The target was the effector component of toluene-4-monooxygenase from Ectopseudomonas mendocina. Its binding site combined an N-terminal helix, neighbouring strands and loops bearing arginines, and the C-terminal tail. The starting design, a 94-residue minibinder, met this surface mainly through its first helix, with support from its second.

Target sequence: STLADQALHNNNVGPIIRAGDLVEPVIETAEIDNPGKEITVEDRRAYVRIAAEGELILTRKTLEEQLGRPFNMQELEINLASFAGQIQADEDQIRFYFDKTM

Starting binder: SEVELSYEEGEQFAQNLRLLFREARERPEEIEVTLEDLREVVEVFASAARYIAENEPGRLASFRRLARGTLDEIADEVLRRAAKRLLAEAFRRQ

Predicted starting complex, target first:
Amino acid sequence: STLADQALHNNNVGPIIRAGDLVEPVIETAEIDNPGKEITVEDRRAYVRIAAEGELILTRKTLEEQLGRPFNMQELEINLASFAGQIQADEDQIRFYFDKTM
Amino acid sequence: SEVELSYEEGEQFAQNLRLLFREARERPEEIEVTLEDLREVVEVFASAARYIAENEPGRLASFRRLARGTLDEIADEVLRRAAKRLLAEAFRRQ
């Protein structure tokens, strides 16, 4: 059926952000930190899904530039309602990823 | 034929399902989850578990827990119980 097929073939990764002031800076950061990738944005009112196929990186440096202020990656975590894929995170960046074996 | 998923591919499948189950709960008029859908989901989990048992046996128990936990997120109690029964039966046959 379409539900199982949708779940099997969805390789999108990225954050699901609570609505608020971080959404636009995260979108801009996603575009800047992932050059050449198509960034998709799905606004669901209370939260926004920001995704790319296979890998999406958000760096603290770019987030600070887009926000116009110093930024702690922990602040992103507070606003993170959920995410798709797997995460590698440290104080300088967060990487969402999924490596399909085919 | 069978779906060959590594543990990580099975995790992505499960995560994608949880998002779809949440969307169906929030927008039931747009997304309907049927028992036929859930039979297919169970078949994918069962097939992945067979592949994991052969190729990553130390992760089989964790994968089975992941599959059960994913079905726990089905909002409709009747559908949830039916899906979990199907999954338990499928795992017993392995």

All structures and binding outcomes here were computed, and none was measured. Each mutant was made by editing the running best binder and was compared with it.

## Mutant 1: Q12H

Gln12, in the binder's first helix, hydrogen-bonded to the backbone of target Asn12 and rested against Phe98. The short version for Q12H was likely better binding, and the edit was carried forward. Histidine kept the Phe98 contact and bonded to the target's Asn10 backbone instead. Its polar ring may suit a spot between backbone groups and an aromatic side chain.

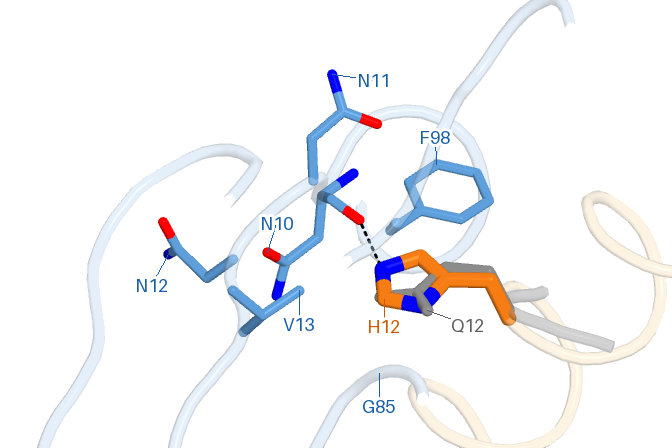
Q12H near target Asn10, Asn12 and Phe98, with the old side chain gray, the new one orange and target residues blue. Here and below, any dashes link polar atoms that lie close in one sampled model; only those that persist from model to model count as bonds in the text.

## Mutant 2: E30Y

Glu30, in a binder loop, formed a salt bridge with target Arg44. The E30Y variant was predicted to bind about as well as the running best and was not kept. Tyrosine found no lasting contact, suggesting that this bridge was dispensable.

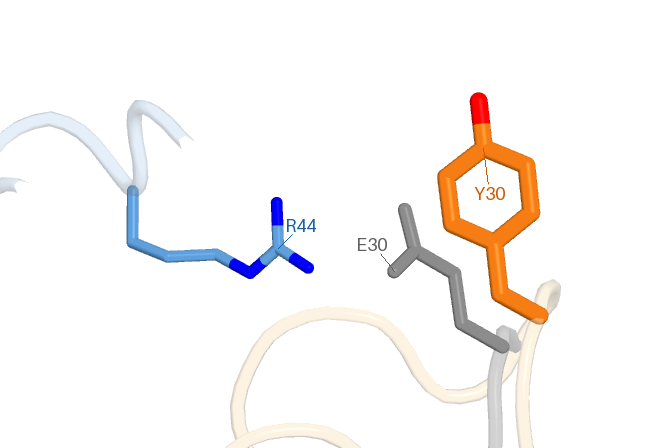
E30Y and target Arg44.

## Mutant 3: E40I

Glu40, in the binder's second helix, lay against target Thr2 and hydrogen-bonded to it. With E40I made, binding was likely to be far poorer. Isoleucine touched target Thr2 and Ala4, but its side chain cannot form hydrogen bonds, and this end of the target may prefer a polar partner.

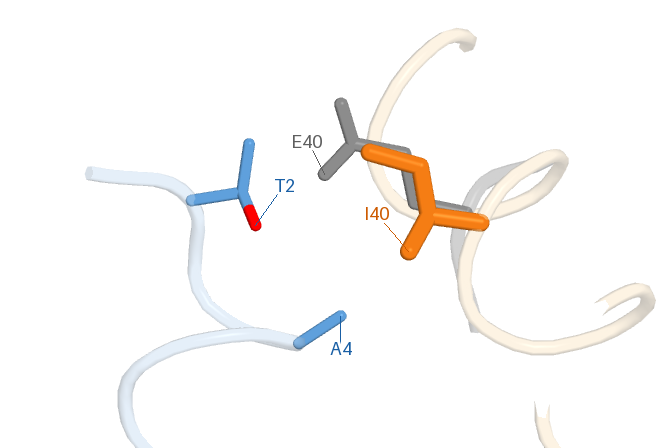
E40I beside target Thr2 and Ala4.

## Mutant 4: F13I

Phe13, in the binder's first helix, covered Ala4, Ala7 and Leu8 on the target helix. Predicted binding went down sharply with F13I. Isoleucine reached Ala7 and Leu8 but not Ala4. Alanines leave a shallow surface that a broad ring probably covers better than a short, branched chain.

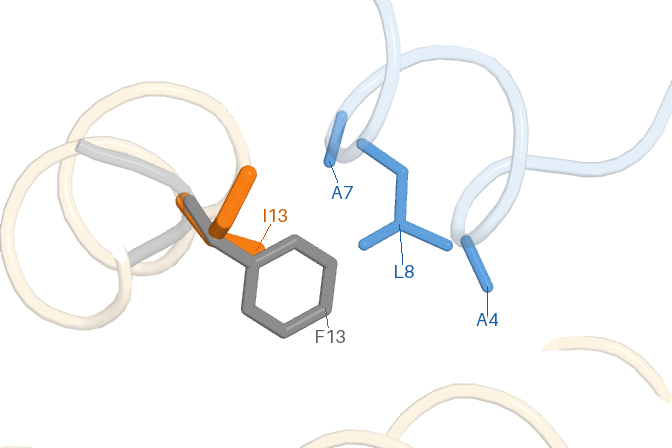
F13I against target Ala4, Ala7 and Leu8.

## Mutant 5: R27E

Arg27, in the binder loop, leaned on target Arg44, close to the like charges of Arg44 and Arg45. With R27E, the modelled binder held the target less firmly. Glutamate bridged to Arg44, while binder Glu30 lost its own bridge. The edit may have merely swapped charge partners while giving up packing.

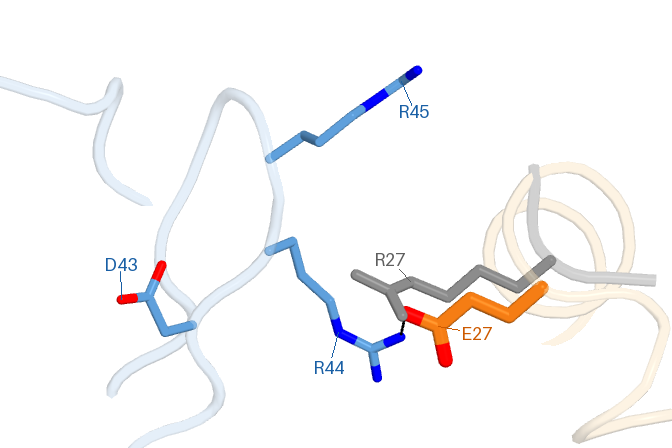
R27E near target Asp43, Arg44 and Arg45.

## Mutant 6: E30Y/V41I

Binder Glu30 paired with target Arg44, and Val41 in the binder's second helix touched target Ala4. For E30Y/V41I, the prediction was essentially no change, so the running best stood. Tyrosine again had no steady partner, and isoleucine kept the Ala4 contact, apparently doing the same job as valine.

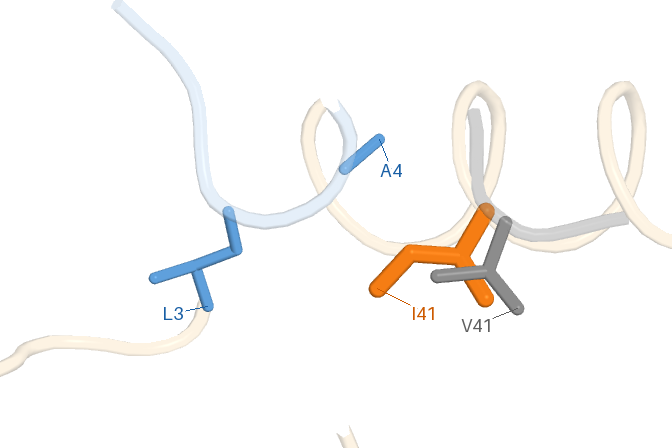
V41I beside target Leu3 and Ala4.

## Mutant 7: R22V

Arg22, in the binder's first helix, lay against target Tyr47. The R22V variant was expected to bind less tightly than the running best. Valine only grazed target Arg49 and was probably too short to reach the tyrosine ring.

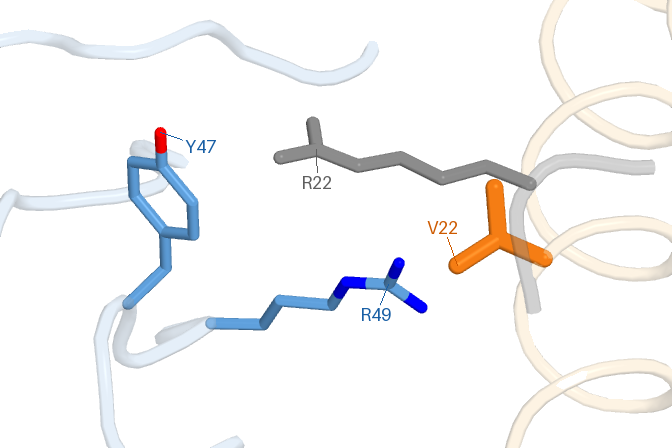
R22V with target Tyr47 and Arg49.

## Mutant 8: D37Y/V44W

On the binder's second helix, Asp37 contacted target Leu3 and Val44 brushed target Leu8. Once D37Y/V44W was made, binding was likely to be much poorer. The complex could not be modelled reliably, so no contacts explain the result. The large rings may have crowded the target helix, but neither edit could be blamed alone.

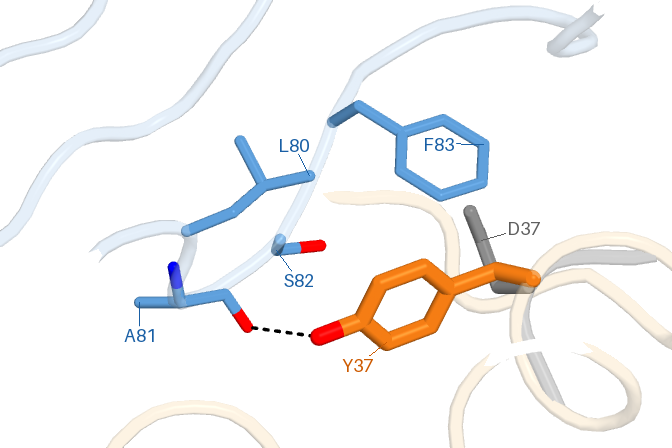
D37Y with target Leu80, Ala81, Ser82 and Phe83, the old binder laid onto the new pose.

## Mutant 9: L19F

Leu19, in the binder's first helix, touched Ile16 on a target strand. Predicted binding went up with L19F, which joined the running best. Phenylalanine retained Ile16 and also reached target Arg49 and Ala84, probably filling space over the strands that leucine had left open.

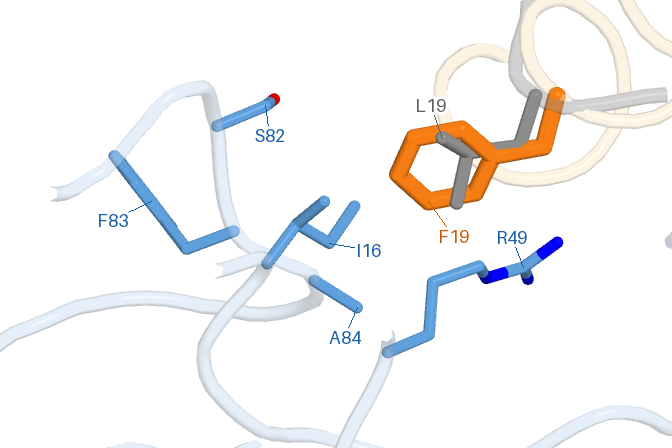
L19F among target Ile16, Arg49 and Ala84.

## Mutant 10: Q15W/F21V

In the binder's first helix, Gln15 touched target Ala84 and bonded to the Gly85 backbone, while binder Phe21 skimmed target Leu3. With Q15W/F21V, the binder was predicted to hold the target far less firmly. Valine still skimmed Leu3, and tryptophan met target Asn12, Arg49, Ala51 and Ala84. The Gly85 bond disappeared, as did binder Phe19's contact with target Ile16. Tryptophan's bulk may have disturbed the fit, though the edits were not separated.

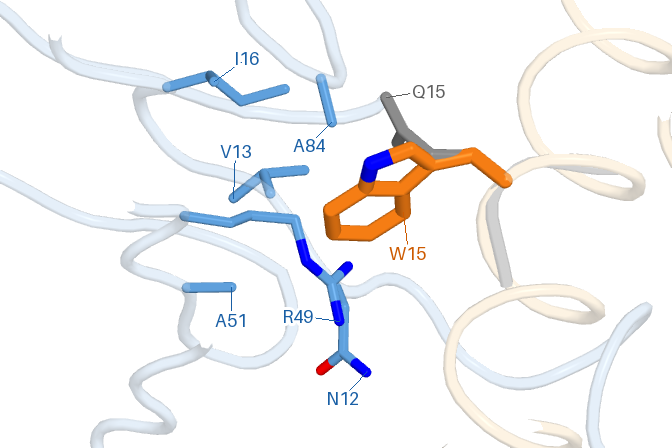
Q15W with target Asn12, Arg49, Ala51 and Ala84, the old binder laid onto the new pose.

## Mutant 11: H12Q

Binder His12 bonded to the target's Asn10 backbone and touched Phe98. The verdict on H12Q, which restored the starting residue, was likely much worse binding. Glutamine kept those contacts and added target Asn11 and Met102, so its own contacts did not explain the drop. Packing lost elsewhere, including binder Phe13 against target Ala4, may have mattered.

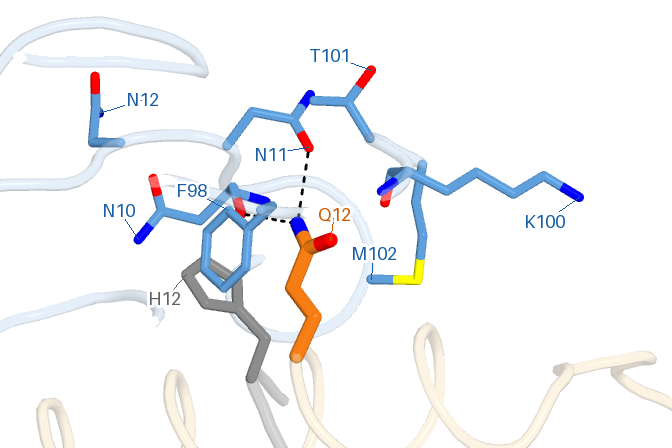
H12Q near target Asn10, Asn11, Phe98 and Met102.

## Mutant 12: E23D

Glu23, in the binder's first helix, formed salt bridges with target Arg44 and Arg49, near the like charge of Glu42. The E23D variant was predicted to bind more tightly and became the running best. Aspartate kept the bridges and also settled against Arg44, while binder Glu26 gained packing with target Tyr47. The shorter acid probably allowed a snugger fit.

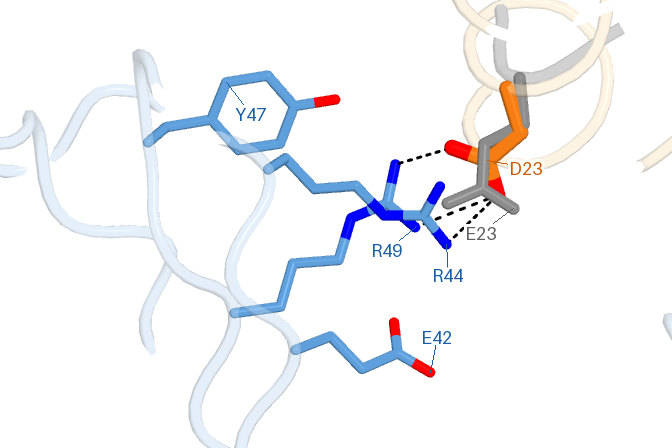
E23D among target Glu42, Arg44, Tyr47 and Arg49.

## Mutant 13: R22E

Binder Arg22 still rested on target Tyr47. With R22E made, binding was likely to be poorer. Glutamate kept that contact, hydrogen-bonded to Tyr47 and bridged to target Arg49. However, binder Gln15 lost contacts with target Phe83 and Ala84, so the local gains may have cost fit farther along the helix.

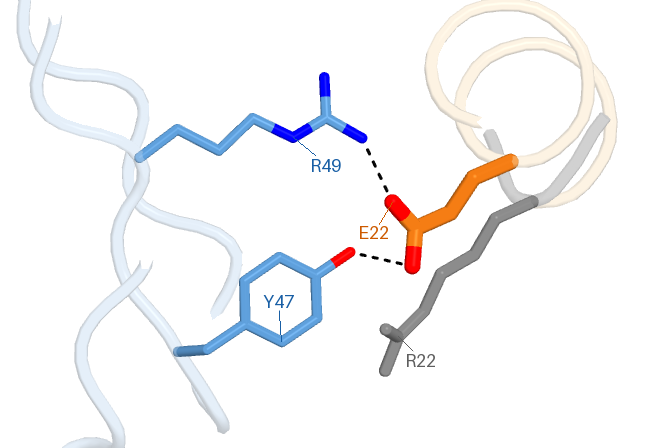
R22E beside target Tyr47 and Arg49.

## Mutant 14: E9W/L20M

In the binder's first helix, Glu9 touched target Phe98 and Thr101 and bonded to the latter's backbone, while binder Leu20 covered target Leu3 and Ala7. Computed binding fell steeply with E9W/L20M. Methionine kept leucine's partners and added target Gln6, whereas tryptophan left the tail for target Leu8. Losing Glu9's grip was a plausible cause, although neither edit was tested alone.

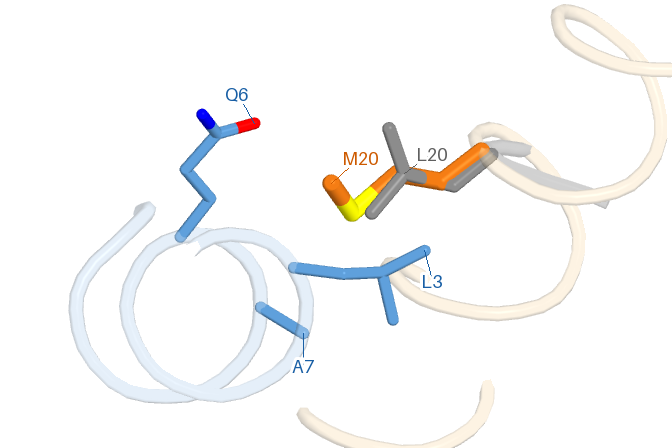
L20M against target Leu3, Gln6 and Ala7.

## Mutant 15: L5V/H12N

Leu5, in the binder's opening loop, touched target Leu8, and binder His12 engaged target Asn10 and Phe98. With L5V/H12N, the modelled binder held the target much less firmly. Valine scarcely reached Leu8, while asparagine preserved histidine's contacts. Thinner hydrophobic packing, loss of the ring, or both could have been responsible.

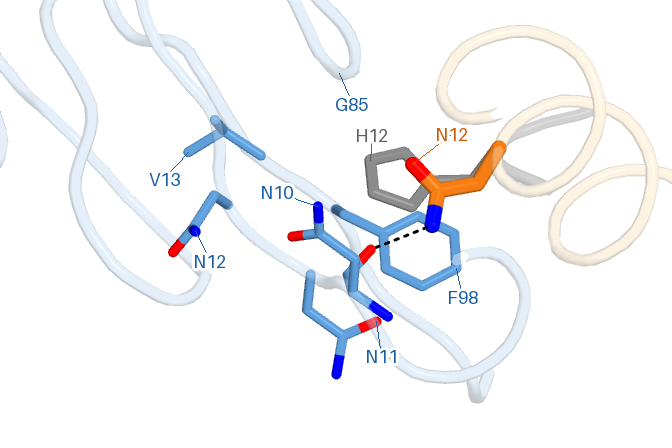
H12N near target Asn10, Asn12 and Phe98.

## Mutant 16: D23Q/R27T

Binder Asp23 bridged target Arg44 and Arg49, and binder Arg27 lay against Arg44. In short, D23Q/R27T meant likely far worse binding. Glutamine only brushed target Glu42 and Arg44, and threonine only brushed Arg45. Removing the acid probably hurt, but its effect could not be separated from the lost loop packing.

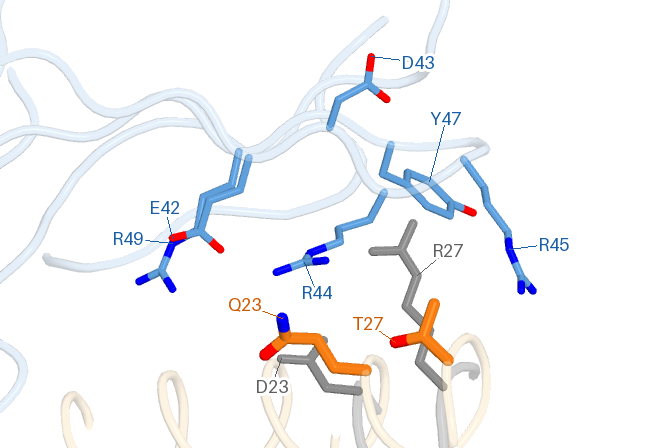
D23Q/R27T with target Glu42, Arg44, Arg45 and Arg49.

## Mutant 17: R27F/V41I

Binder Arg27 touched target Arg44 despite their like charges, and binder Val41 touched target Ala4. The R27F/V41I variant was expected to bind more tightly than the running best, and both edits were carried forward. Each new residue kept its predecessor's partner. Phenylalanine plausibly offered Arg44 a flat face without repulsion, preserving the packing that glutamate and threonine had lacked.

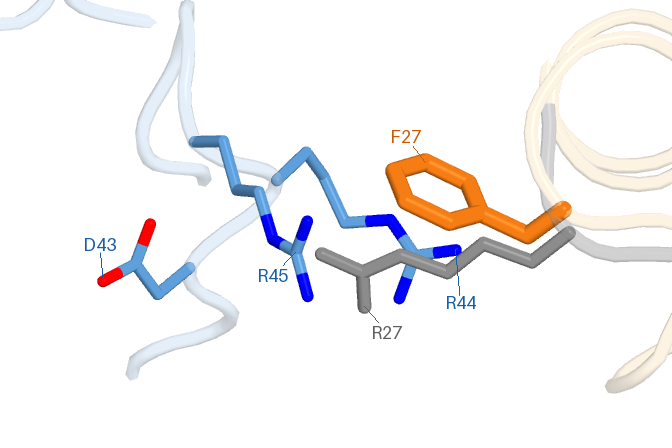
R27F near target Asp43, Arg44 and Arg45.

## Mutant 18: H12I

Binder His12 now bonded to the backbone at target Asn10 and Asn12 and touched Phe98. After H12I, binding was likely to be poorer. Isoleucine lay against target Phe98, Thr101 and Met102, but nonpolar contact apparently could not replace a hydrogen-bonding ring.

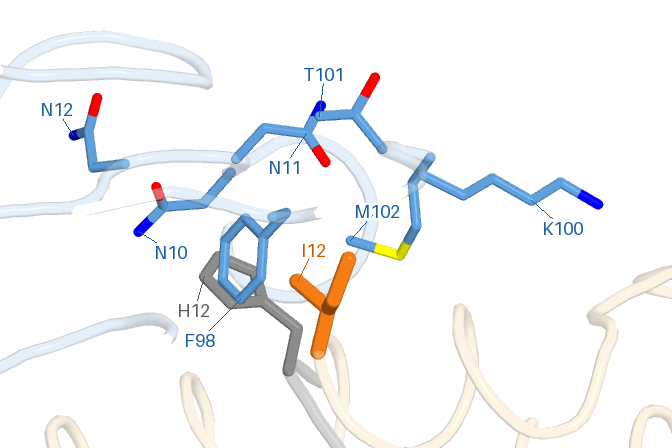
H12I with target Asn10, Asn12, Phe98, Thr101 and Met102.

## Mutant 19: I41V

Binder Ile41 rested on target Ala4. Predicted binding stayed about level with I41V, and the running best kept isoleucine. Valine made the same contact, which pointed to R27F as the source of the earlier paired gain.

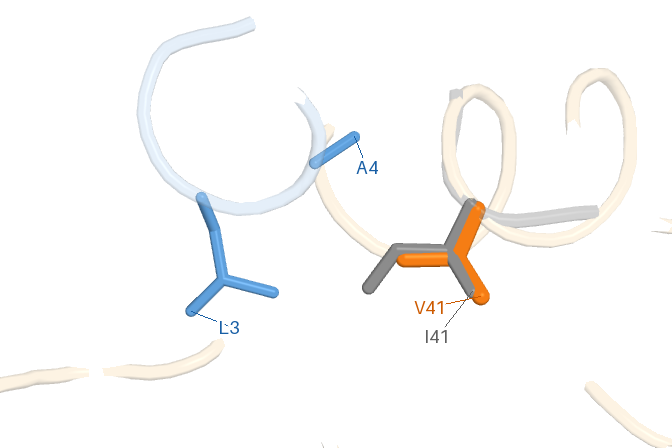
I41V beside target Leu3 and Ala4.

## The resulting design and the target's preferences

The overall best was mutant 17, carrying Q12H/L19F/E23D/R27F/V41I. It was predicted to bind far better than the starting design, with a confidently modelled interface.

Final binder: SEVELSYEEGEHFAQNLRFLFRDAREFPEEIEVTLEDLREIVEVFASAARYIAENEPGRLASFRRLARGTLDEIADEVLRRAAKRLLAEAFRRQ

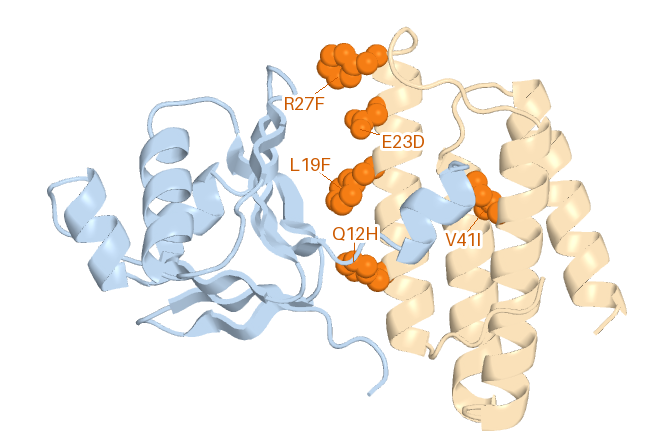
The final complex, with the target pale blue, the binder pale orange and side chains changed from the start as orange spheres.

The predictions favored aromatic rings at key binder positions: Phe13 over the target helix, Phe19 over the strands and Phe27 against target Arg44. They also favored histidine at binder position 12, between the target's Asn10 backbone and Phe98, and a short acid at position 23 for target Arg44 and Arg49. Binder Arg22 and Glu40 fared better than their replacements. Binder Leu5, Glu9 and Gln15 seemed worth keeping, though only paired edits tested them. Position 30 tolerated tyrosine, and position 41 took either valine or isoleucine.

The predictions disfavored short, branched nonpolar side chains at binder positions 12, 13, 22 and 40, glutamate at 22 or 27 despite the new salt bridges, and every pair of edits that introduced a tryptophan.